Substitutions in an antibody Fv against the At2g01920 ENTH domain

The target was the ENTH domain of the putative clathrin assembly protein At2g01920 from Arabidopsis thaliana: LITATDEKFTAAVIKATSHNDVSMDIENVQFIYRYIQSNPSSFKPIIRAVSLRVEHTRNWTVALKCLMLLHGLFFSGIMTVDSIGRLPFDLSGFGRRKSRFSRTGRFNIFVRAYFMFLDERSILYYNKNMIR

The starting Fv, numbered sequentially along its heavy (H:) and light (L:) chains, was: VH: QVQLVQSGAEVKKPGASVKVSCKAFGYSFIVYNMHWVRQAPGQGLEWVGWIFPYDGDTKYAQKFQGRVTMTRDTSISTAYMELSRLRSDDTAVYYCARLGSPDDYPRNPVWGQGTMVTVSS VL: DIQMTQSPSSVSASVGDRVTIACRASQDIDDDLNWYQQRPGKAPQLLIYAADDLQSGVPSRFSGSGSGTDFTLTINSLQPEDFATYYCQQDNSNPYTFGGGTKLEIK

Predicted starting complex, target first:
């Protein structure tokens, strides 16, 4: 199911997006970005690892960290990576089984909104590049 | 099939150390934390710590800090827990487990069969 | 460290009864609360994760509820195989911690 190379990328993404730490692991995130810059062929496997991580979590902290990871990758201005258009996962329904009045439910609402923002921005950025 | 197989029972004297092994089969060893949980005879479950085999990062319960060392050998998919300066109240069954976390859905926990460590004079 | 307090420490019940077990965390753990069942001589088995999500293969008579600090496990219509010890466990923060257990005995 997971190849040896994909295992390393999966583990790095898990480390960067763990709920066990309050804040994002900045050093691990920077490692991932530098690795992509030095090894462009790792871009797609790493995006796949993030996508799988996002699709298999129900923890809002993990989902948020995954979105932040991609936000920096695509839109910080620091990374030079290809635009991908629509994000390769769908968080528009994230956490809908929880009450919107609970603490977790409120963060799930934020995750959904943030996903929609990033997805829309990614689509617009792709279309701009394709026209030009 | 996914399973965790632990080393056999150990009998130790107070002051000695014990090293329990846990070999993983059937899943990607480096992408899941490996937890260690112990249970003294007739007592509840007590979390000892975890290791993340990818980079060897560990977290230990405060009670065991300074006496426990968790390591792994990724080439043979095996985790280890070493407990030093053993006392009689360290007598317990020690489990390794892939417990999962809030990070995973759906959950697929796996427990080893347990290793009895007896500390007696 | 997050303390997990279970109550009661034991309960006697009959087949067919409804049993509720409580677990309280010393601080807010969102819904990062798991319930395990342990039969004598066996490793624990996960019943409920994320407070209210039923693990695959677990009978629907088991249910969980709660968030924040107060959680419950409910067993509807007890069966003979349900007589075991039940543990809650938080995985919100290190160190992960277990409740003291609740032994469910046949009356």
């Amino acid at each position: 199911l997971i190849t040896a190379t994909d295992e390393k990328f999966t583990a790095a993404v898990i480390k960067a997006t763990s709920h066990n730490d309050v804040s994002m692991d900045i050093e691990n995130v920077q490692f991932i970005y530098r690795y992509i810059q030095s090894n462009p062929s790792s871009f797609k496997p790493i995006i796949r690892a993030v996508s799988l991580r996002v699709e298999h979590t129900r923890n809002w902290t993990v989902a948020l960290k995954c979105l932040m990871l991609l936000h920096g990758l695509f839109f910080s201005g620091i990374m030079t990576v290809d635009s991908i258009g629509r994000l390769p996962f769908d968080l528009s329904g994230f956490g809908r089984r929880k009450s919107r009045f609970s603490r977790t439910g409120r963060f799930n609402i934020f995750v959904r909104a943030y996903f929609m923002f990033l997805d829309e921005r990614s689509i617009l950025y792709y279309n701009k590049n394709m026209i030009r | 099939q996914v399973q965790l197989v632990q080393s056999g029972a150990e009998v130790k004297k107070p002051g000695a150390s014990v090293k329990v092994s846990c070999k993983a089969f059937g899943y990607s060893f480096i992408v899941y934390n490996m937890h260690w949980v112990r249970q003294a005879p007739g007592q509840g479950l007590e979390w000892v710590g975890w290791i993340f085999p990818y980079d060897g990062d560990t977290k230990y319960a405060q009670k065991f800090q300074g006496r426990v060392t968790m390591t792994r050998d990724t080439s043979i998919s095996t985790a280890y827990m070493e407990l030093s300066r053993l006392r009689s109240d360290d007598t317990a069954v020690y489990y390794c487990a892939r417990l999962g976390s809030p990070d995973d859905y759906p959950r697929n926990p796996v427990w080893g069969q347990g290793t009895m460590v007896t500390v007696s004079s | 460290d997050i303390q997990m307090t279970q109550s009661p420490s034991s309960v006697s019940a009959s087949v067919g009864d409804r049993v509720t077990i409580a677990c309280r965390a010393s601080q807010d753990i969102d819904d990062d609360l798991n319930w395990y069942q342990q039969r004598p001589g066996k490793a624990p088995q996960l019943l409920i994760y994320a407070a209210d999500d039923l693990q695959s293969g677990v009978p629907s008579r088991f249910s969980g509820s709660g968030s924040g600090t107060d959680f419950t496990l409910t067993i509807n219509s007890l069966q003979p195989e349900d007589f075991a010890t039940y543990y809650c466990q938080q995985d919100n923060s290190n160190p992960y911690t277990f409740g003291g257990g609740t032994k469910l005995e046949i009356k």

All structures and effects were predicted by computer, and nothing was measured in a laboratory.

The first variant changed H:Asn33, a CDR-H1 residue without steady target contact, to His. Here the substitution slightly raised predicted binding, and this variant became the reference, the design to build on and compare against. The histidine grazed target Asn20, so its longer reach may have helped.

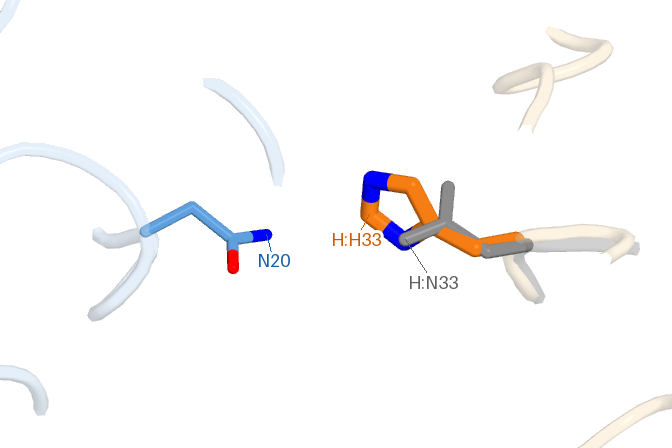
H:Asn33 (old side chain, gray) to His (new, orange), with target Asn20 (blue). These views use one predicted model apiece and draw its polar contacts as dashes; the text counts only contacts that most of the models share.

Next, H:His33, just within reach of target Asn20, was changed to Leu. Introducing leucine left predicted binding intact, and histidine stayed. Leucine made no lasting target contact, suggesting that the brush with Asn20 mattered little.

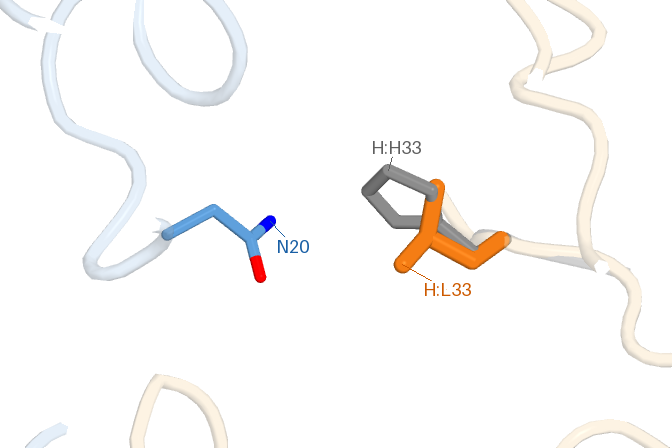
H:His33 to Leu, with target Asn20.

H:Val31 to Leu was paired with H:Ser101 to Asn in CDR-H3. The valine had rested on target Glu7, Thr10 and Ala11, and the serine had grazed target His19. According to the prediction, this variant bound much like the reference, and it was not kept. Leucine additionally reached target Ile14, while asparagine held no steady contact. Packing lost by H:Phe52 and H:Asp103 may have offset any gain.

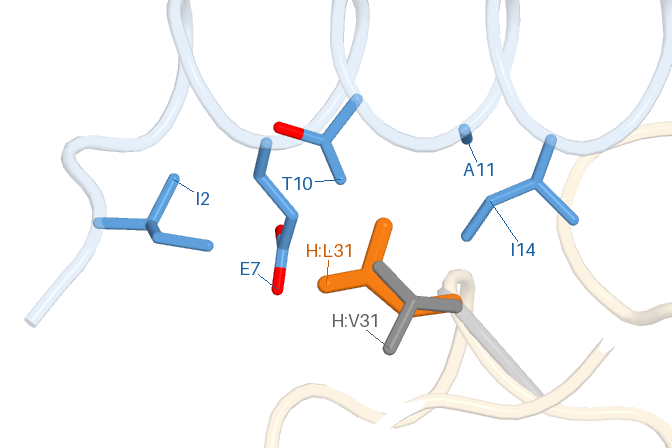
H:Val31 to Leu, with target Ile2, Glu7, Thr10, Ala11 and Ile14.

H:Ile30, which lay against Glu7, Lys8 and Ala11 on a target helix, was changed to Leu. The substitution was neutral for predicted binding and was dropped. Leucine touched only Glu7, so the other contacts perhaps contributed little.

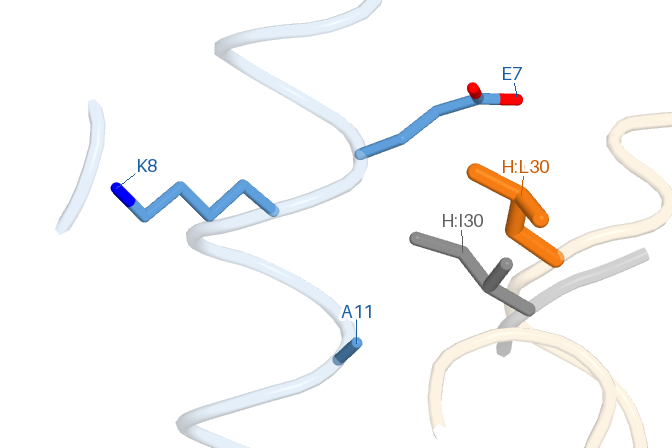
H:Ile30 to Leu, with target Glu7, Lys8 and Ala11.

H:Tyr54 to Ser in CDR-H2 came with H:Pro102 to Tyr. The original tyrosine had covered target Lys8, Ala11 and Ala12, and the proline target His19 and Asn59. Predicted binding after these substitutions remained comparable, and the reference stood. Serine only skimmed Ala11, whereas H:Tyr102 kept the proline's partners and added target Arg58. Loss and gain may have cancelled.

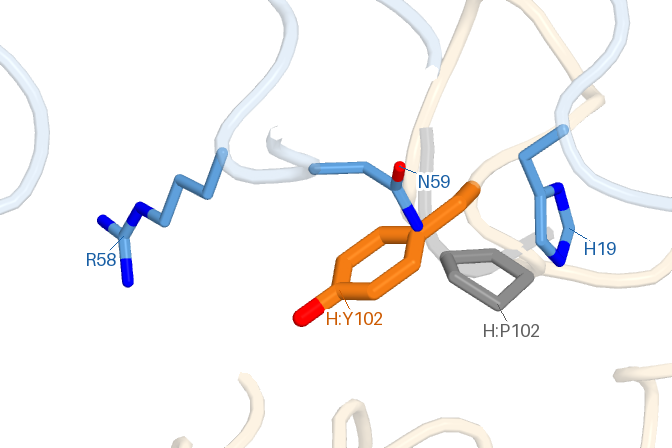
H:Pro102 to Tyr, with target His19, Arg58 and Asn59.

H:Val31 and H:Tyr54, which together lay along the target helix between Glu7 and Ala12, were both changed to Gln. With this pair, the Fv was expected to bind less avidly, so neither was kept. H:Gln31 added target Ile14, but H:Gln54 retained only target Ala11. Flexible polar amides plausibly suited this alanine-bearing surface poorly, though neither could be blamed alone.

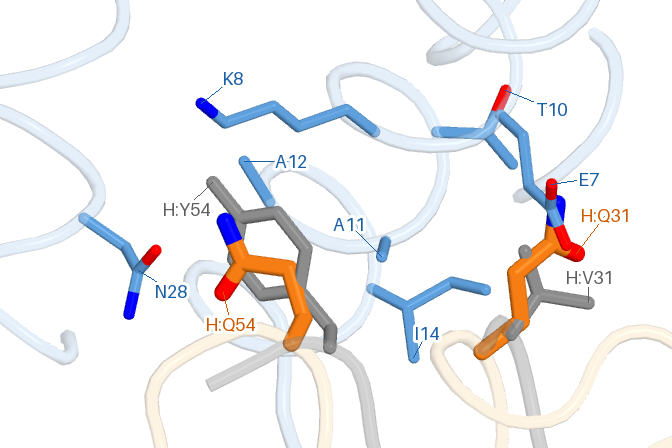
H:Val31 and H:Tyr54 to Gln, with target Glu7, Lys8, Thr10, Ala11, Ala12 and Ile14.

H:Met34, which had no regular contact with the target, was changed to Ile. Here the substitution raised predicted binding and joined H:His33 in the reference. Isoleucine also stayed clear of the target, but H:Trp50 now met target Asn20, and H:Asp103 traded packing on target Arg53 and Val62 for contacts with target Ser18 and Asn20. This position usually points into the antibody core, so the branched side chain may have acted by repositioning the loops.

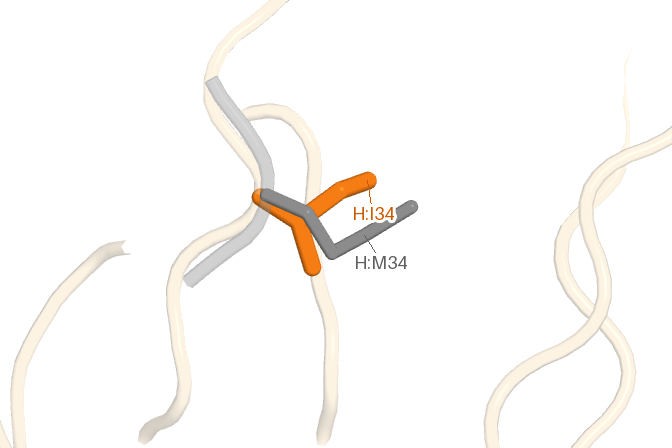
H:Met34 to Ile, with no target residue near enough to draw.

H:Asp103 to Thr was combined with L:Ala50 to Asn. The aspartate had hydrogen-bonded to target Ser18, His19 and Asn20 and formed a salt bridge with target Arg53, while the alanine had grazed target Lys98. Introducing the pair lowered predicted binding, and it was discarded. Threonine still bonded to His19 but lost the salt bridge and the bonds to Ser18 and Asn20, and asparagine merely brushed target Arg58. The missing carboxylate was the likelier cause, although it was not tested separately.

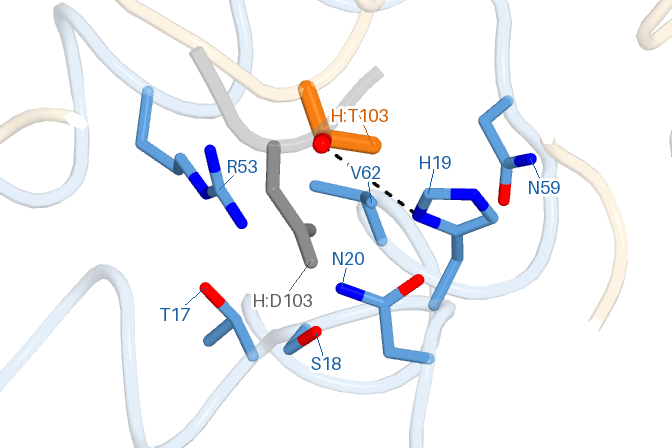
H:Asp103 to Thr, with target Ser18, His19, Asn20, Arg53 and Val62.

H:Val31 to Leu and H:Ser101 to Asn were then applied to the reference carrying H:Ile34. Valine had again touched target Glu7, Thr10 and Ala11, and serine had skimmed target His19. According to the prediction, this variant bound far worse than the reference, and it was rejected. Leucine kept the valine's partners, but the Fv shifted on the target, leaving asparagine grazing target Ile14. The same pair had earlier been neutral, so its effect apparently depended on the surrounding sequence.

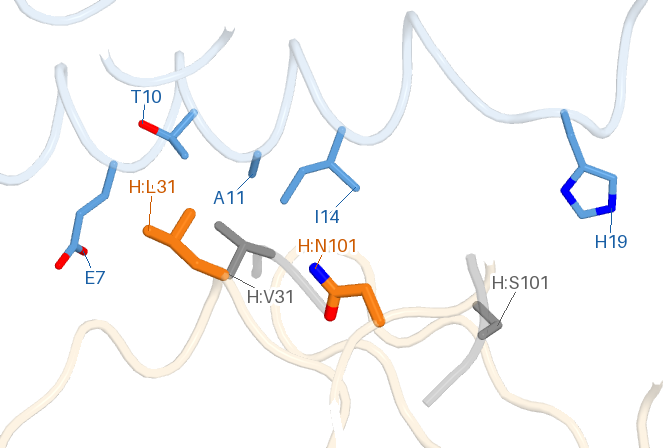
H:Val31 to Leu and H:Ser101 to Asn, with target Glu7, Thr10, Ala11, Ile14 and His19.

H:Val31, on those same three helix residues, was next changed to Leu alone. The substitution was probably unfavorable for predicted binding, and valine stayed. Leucine gained target Ile14, but H:Trp50, H:Phe52 and H:Pro102 each lost a packing contact. The extra bulk may have disturbed the fit elsewhere.

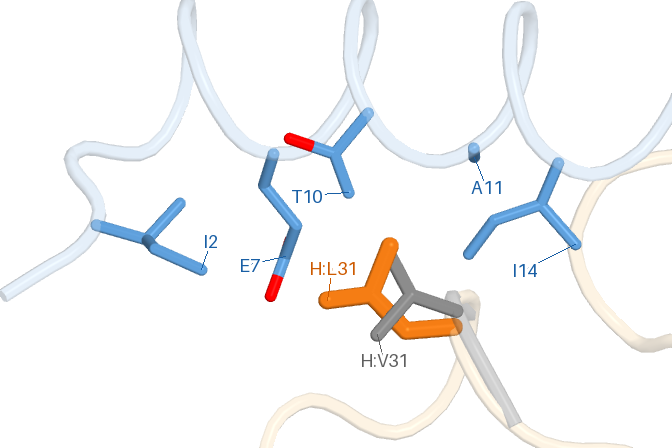
H:Val31 to Leu, with target Ile2, Glu7, Thr10, Ala11 and Ile14.

H:Tyr105 in CDR-H3, which leaned on target Leu52, was changed to Asp. Predicted binding after this substitution deteriorated sharply, and tyrosine was retained. Aspartate only grazed target His56 and Arg58, and the Fv settled into a different position. A short, charged side chain was presumably a poor replacement for a ring against leucine.

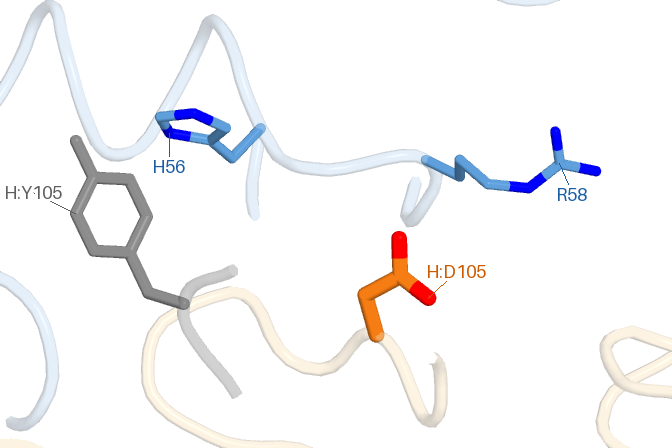
H:Tyr105 to Asp, with target His56 and Arg58 and the old binder overlaid on the new pose.

L:Asp52 in CDR-L2, which formed a salt bridge with target Lys98, was changed to Val. With valine, the modelled Fv probably bound less avidly, and the reference was unchanged. Valine found no steady partner, and losing a negative charge beside a basic target loop was a plausible cost.

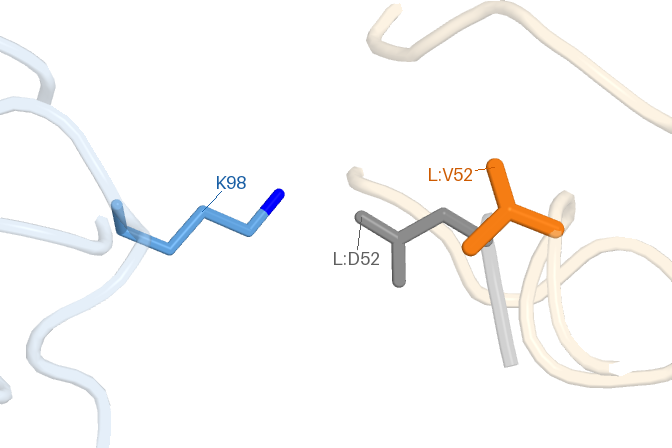
L:Asp52 to Val, with target Lys98.

H:Val31 to Leu was then paired with H:Arg107 to Gly in CDR-H3. Valine had sat on target Glu7, Thr10 and Ala11, while arginine had no persistent target contact. Here the pair kept predicted binding steady and was not adopted. Leucine touched the same residues as valine, and glycine none. Since leucine alone had probably hurt, glycine may have compensated.

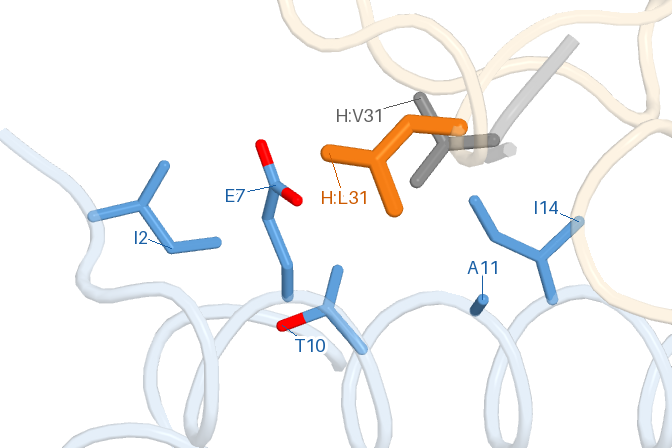
H:Val31 to Leu, with target Ile2, Glu7, Thr10, Ala11 and Ile14.

H:Tyr105, still against target Leu52, was changed to Phe. Introducing phenylalanine left predicted binding intact, and tyrosine remained in the reference. The new ring rested on target His56 instead, suggesting that an aromatic surface mattered more than the hydroxyl group.

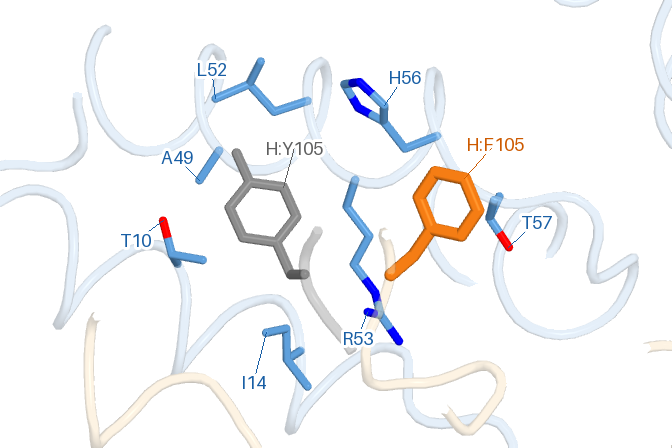
H:Tyr105 to Phe, with target residues including Thr10, Leu52, Arg53 and His56.

H:Ser101 to Asn was combined with H:Arg107 to Gly. Serine had lightly touched target His19, and arginine had no steady target partner. According to the prediction, this variant bound better than the reference, which it replaced. Asparagine still only grazed His19 and glycine stayed off the target, so their own contacts did not explain the gain. H:Tyr54 newly reached target Lys15, and H:Tyr105 target Ile2, perhaps because CDR-H3 had adjusted its shape. Neither substitution was tested alone.

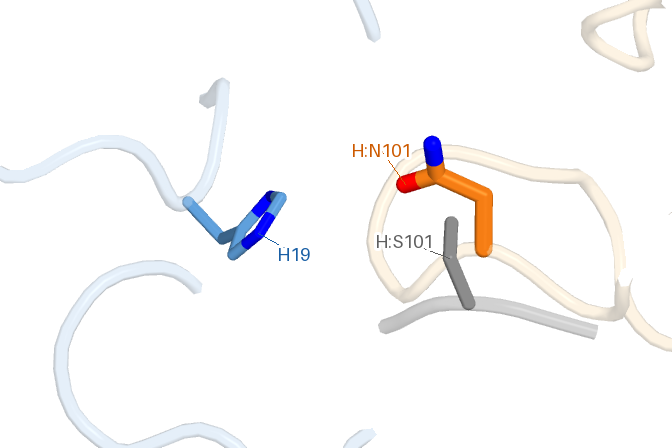
H:Ser101 to Asn, with target His19.

H:Tyr105, now nestled against target Ile2, Thr10 and Leu52, was changed to Asp in this new background. The substitution was unfavorable for predicted binding and was not kept. Aspartate held no steady target contact, again suggesting that this largely nonpolar patch preferred a ring to a charge.

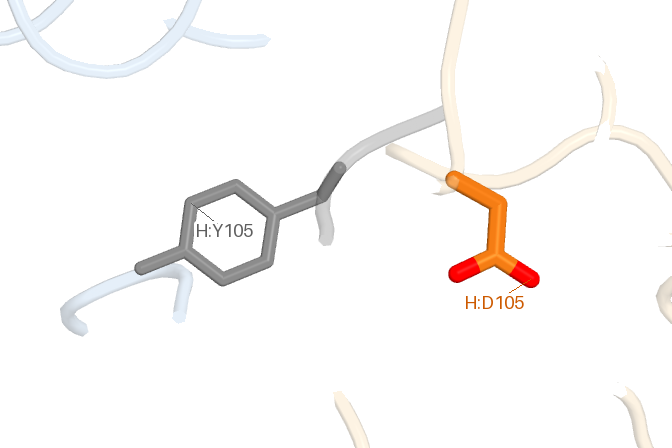
H:Tyr105 to Asp, with the old binder overlaid on the new pose and no target residue near enough to draw.

The best design overall carried H:Asn33 to His, H:Met34 to Ile, H:Ser101 to Asn and H:Arg107 to Gly. It was predicted to bind far better than the starting Fv, with a confidently modelled interface.

Its sequence was: VH: QVQLVQSGAEVKKPGASVKVSCKAFGYSFIVYHIHWVRQAPGQGLEWVGWIFPYDGDTKYAQKFQGRVTMTRDTSISTAYMELSRLRSDDTAVYYCARLGNPDDYPGNPVWGQGTMVTVSS VL: DIQMTQSPSSVSASVGDRVTIACRASQDIDDDLNWYQQRPGKAPQLLIYAADDLQSGVPSRFSGSGSGTDFTLTINSLQPEDFATYYCQQDNSNPYTFGGGTKLEIK

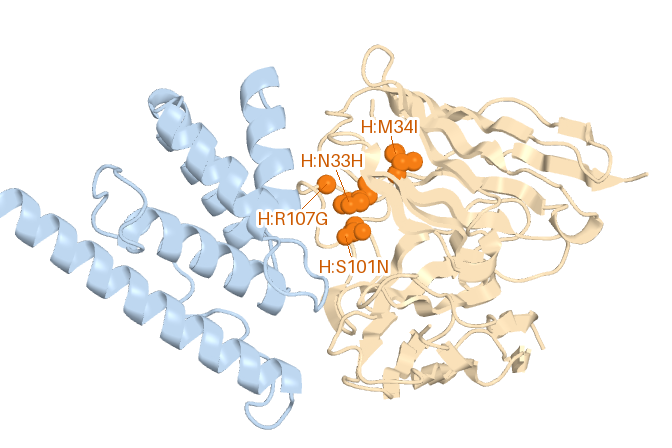
The final complex, with the target pale blue, the binder pale orange and the substituted side chains as orange spheres.

Taken together, the predictions favored acidic side chains facing the target's basic residues. H:Asp103 paired with target Arg53 while hydrogen-bonding to target Ser18 and His19, and L:Asp52 engaged target Arg58, Arg97 and Lys98. Further salt bridges, never probed by substitution, included those from L:Asp31 and L:Asp53 to that same basic patch and from H:Asp55 and H:Asp57 to target Lys15.

The predictions also favored an aromatic ring, Tyr or Phe, in the position of H:Tyr105. Along the target helix from Glu7 to Lys15, the packing came mainly from H:Ile30, H:Val31, H:Phe52 and H:Tyr54. Leucine was tolerated in place of H:Ile30, but no variant that enlarged H:Val31 improved predicted binding. The changes to avoid were H:Tyr105 to Asp, glutamine at both H:Val31 and H:Tyr54, H:Asp103 to Thr with L:Ala50 to Asn, H:Leu31 with H:Asn101 once H:Ile34 was present, and probably L:Asp52 to Val. The predicted gains all came from residues at the edge of the interface or behind it: H:His33, H:Ile34, and H:Asn101 together with H:Gly107, which may have helped the existing contact residues fit the target.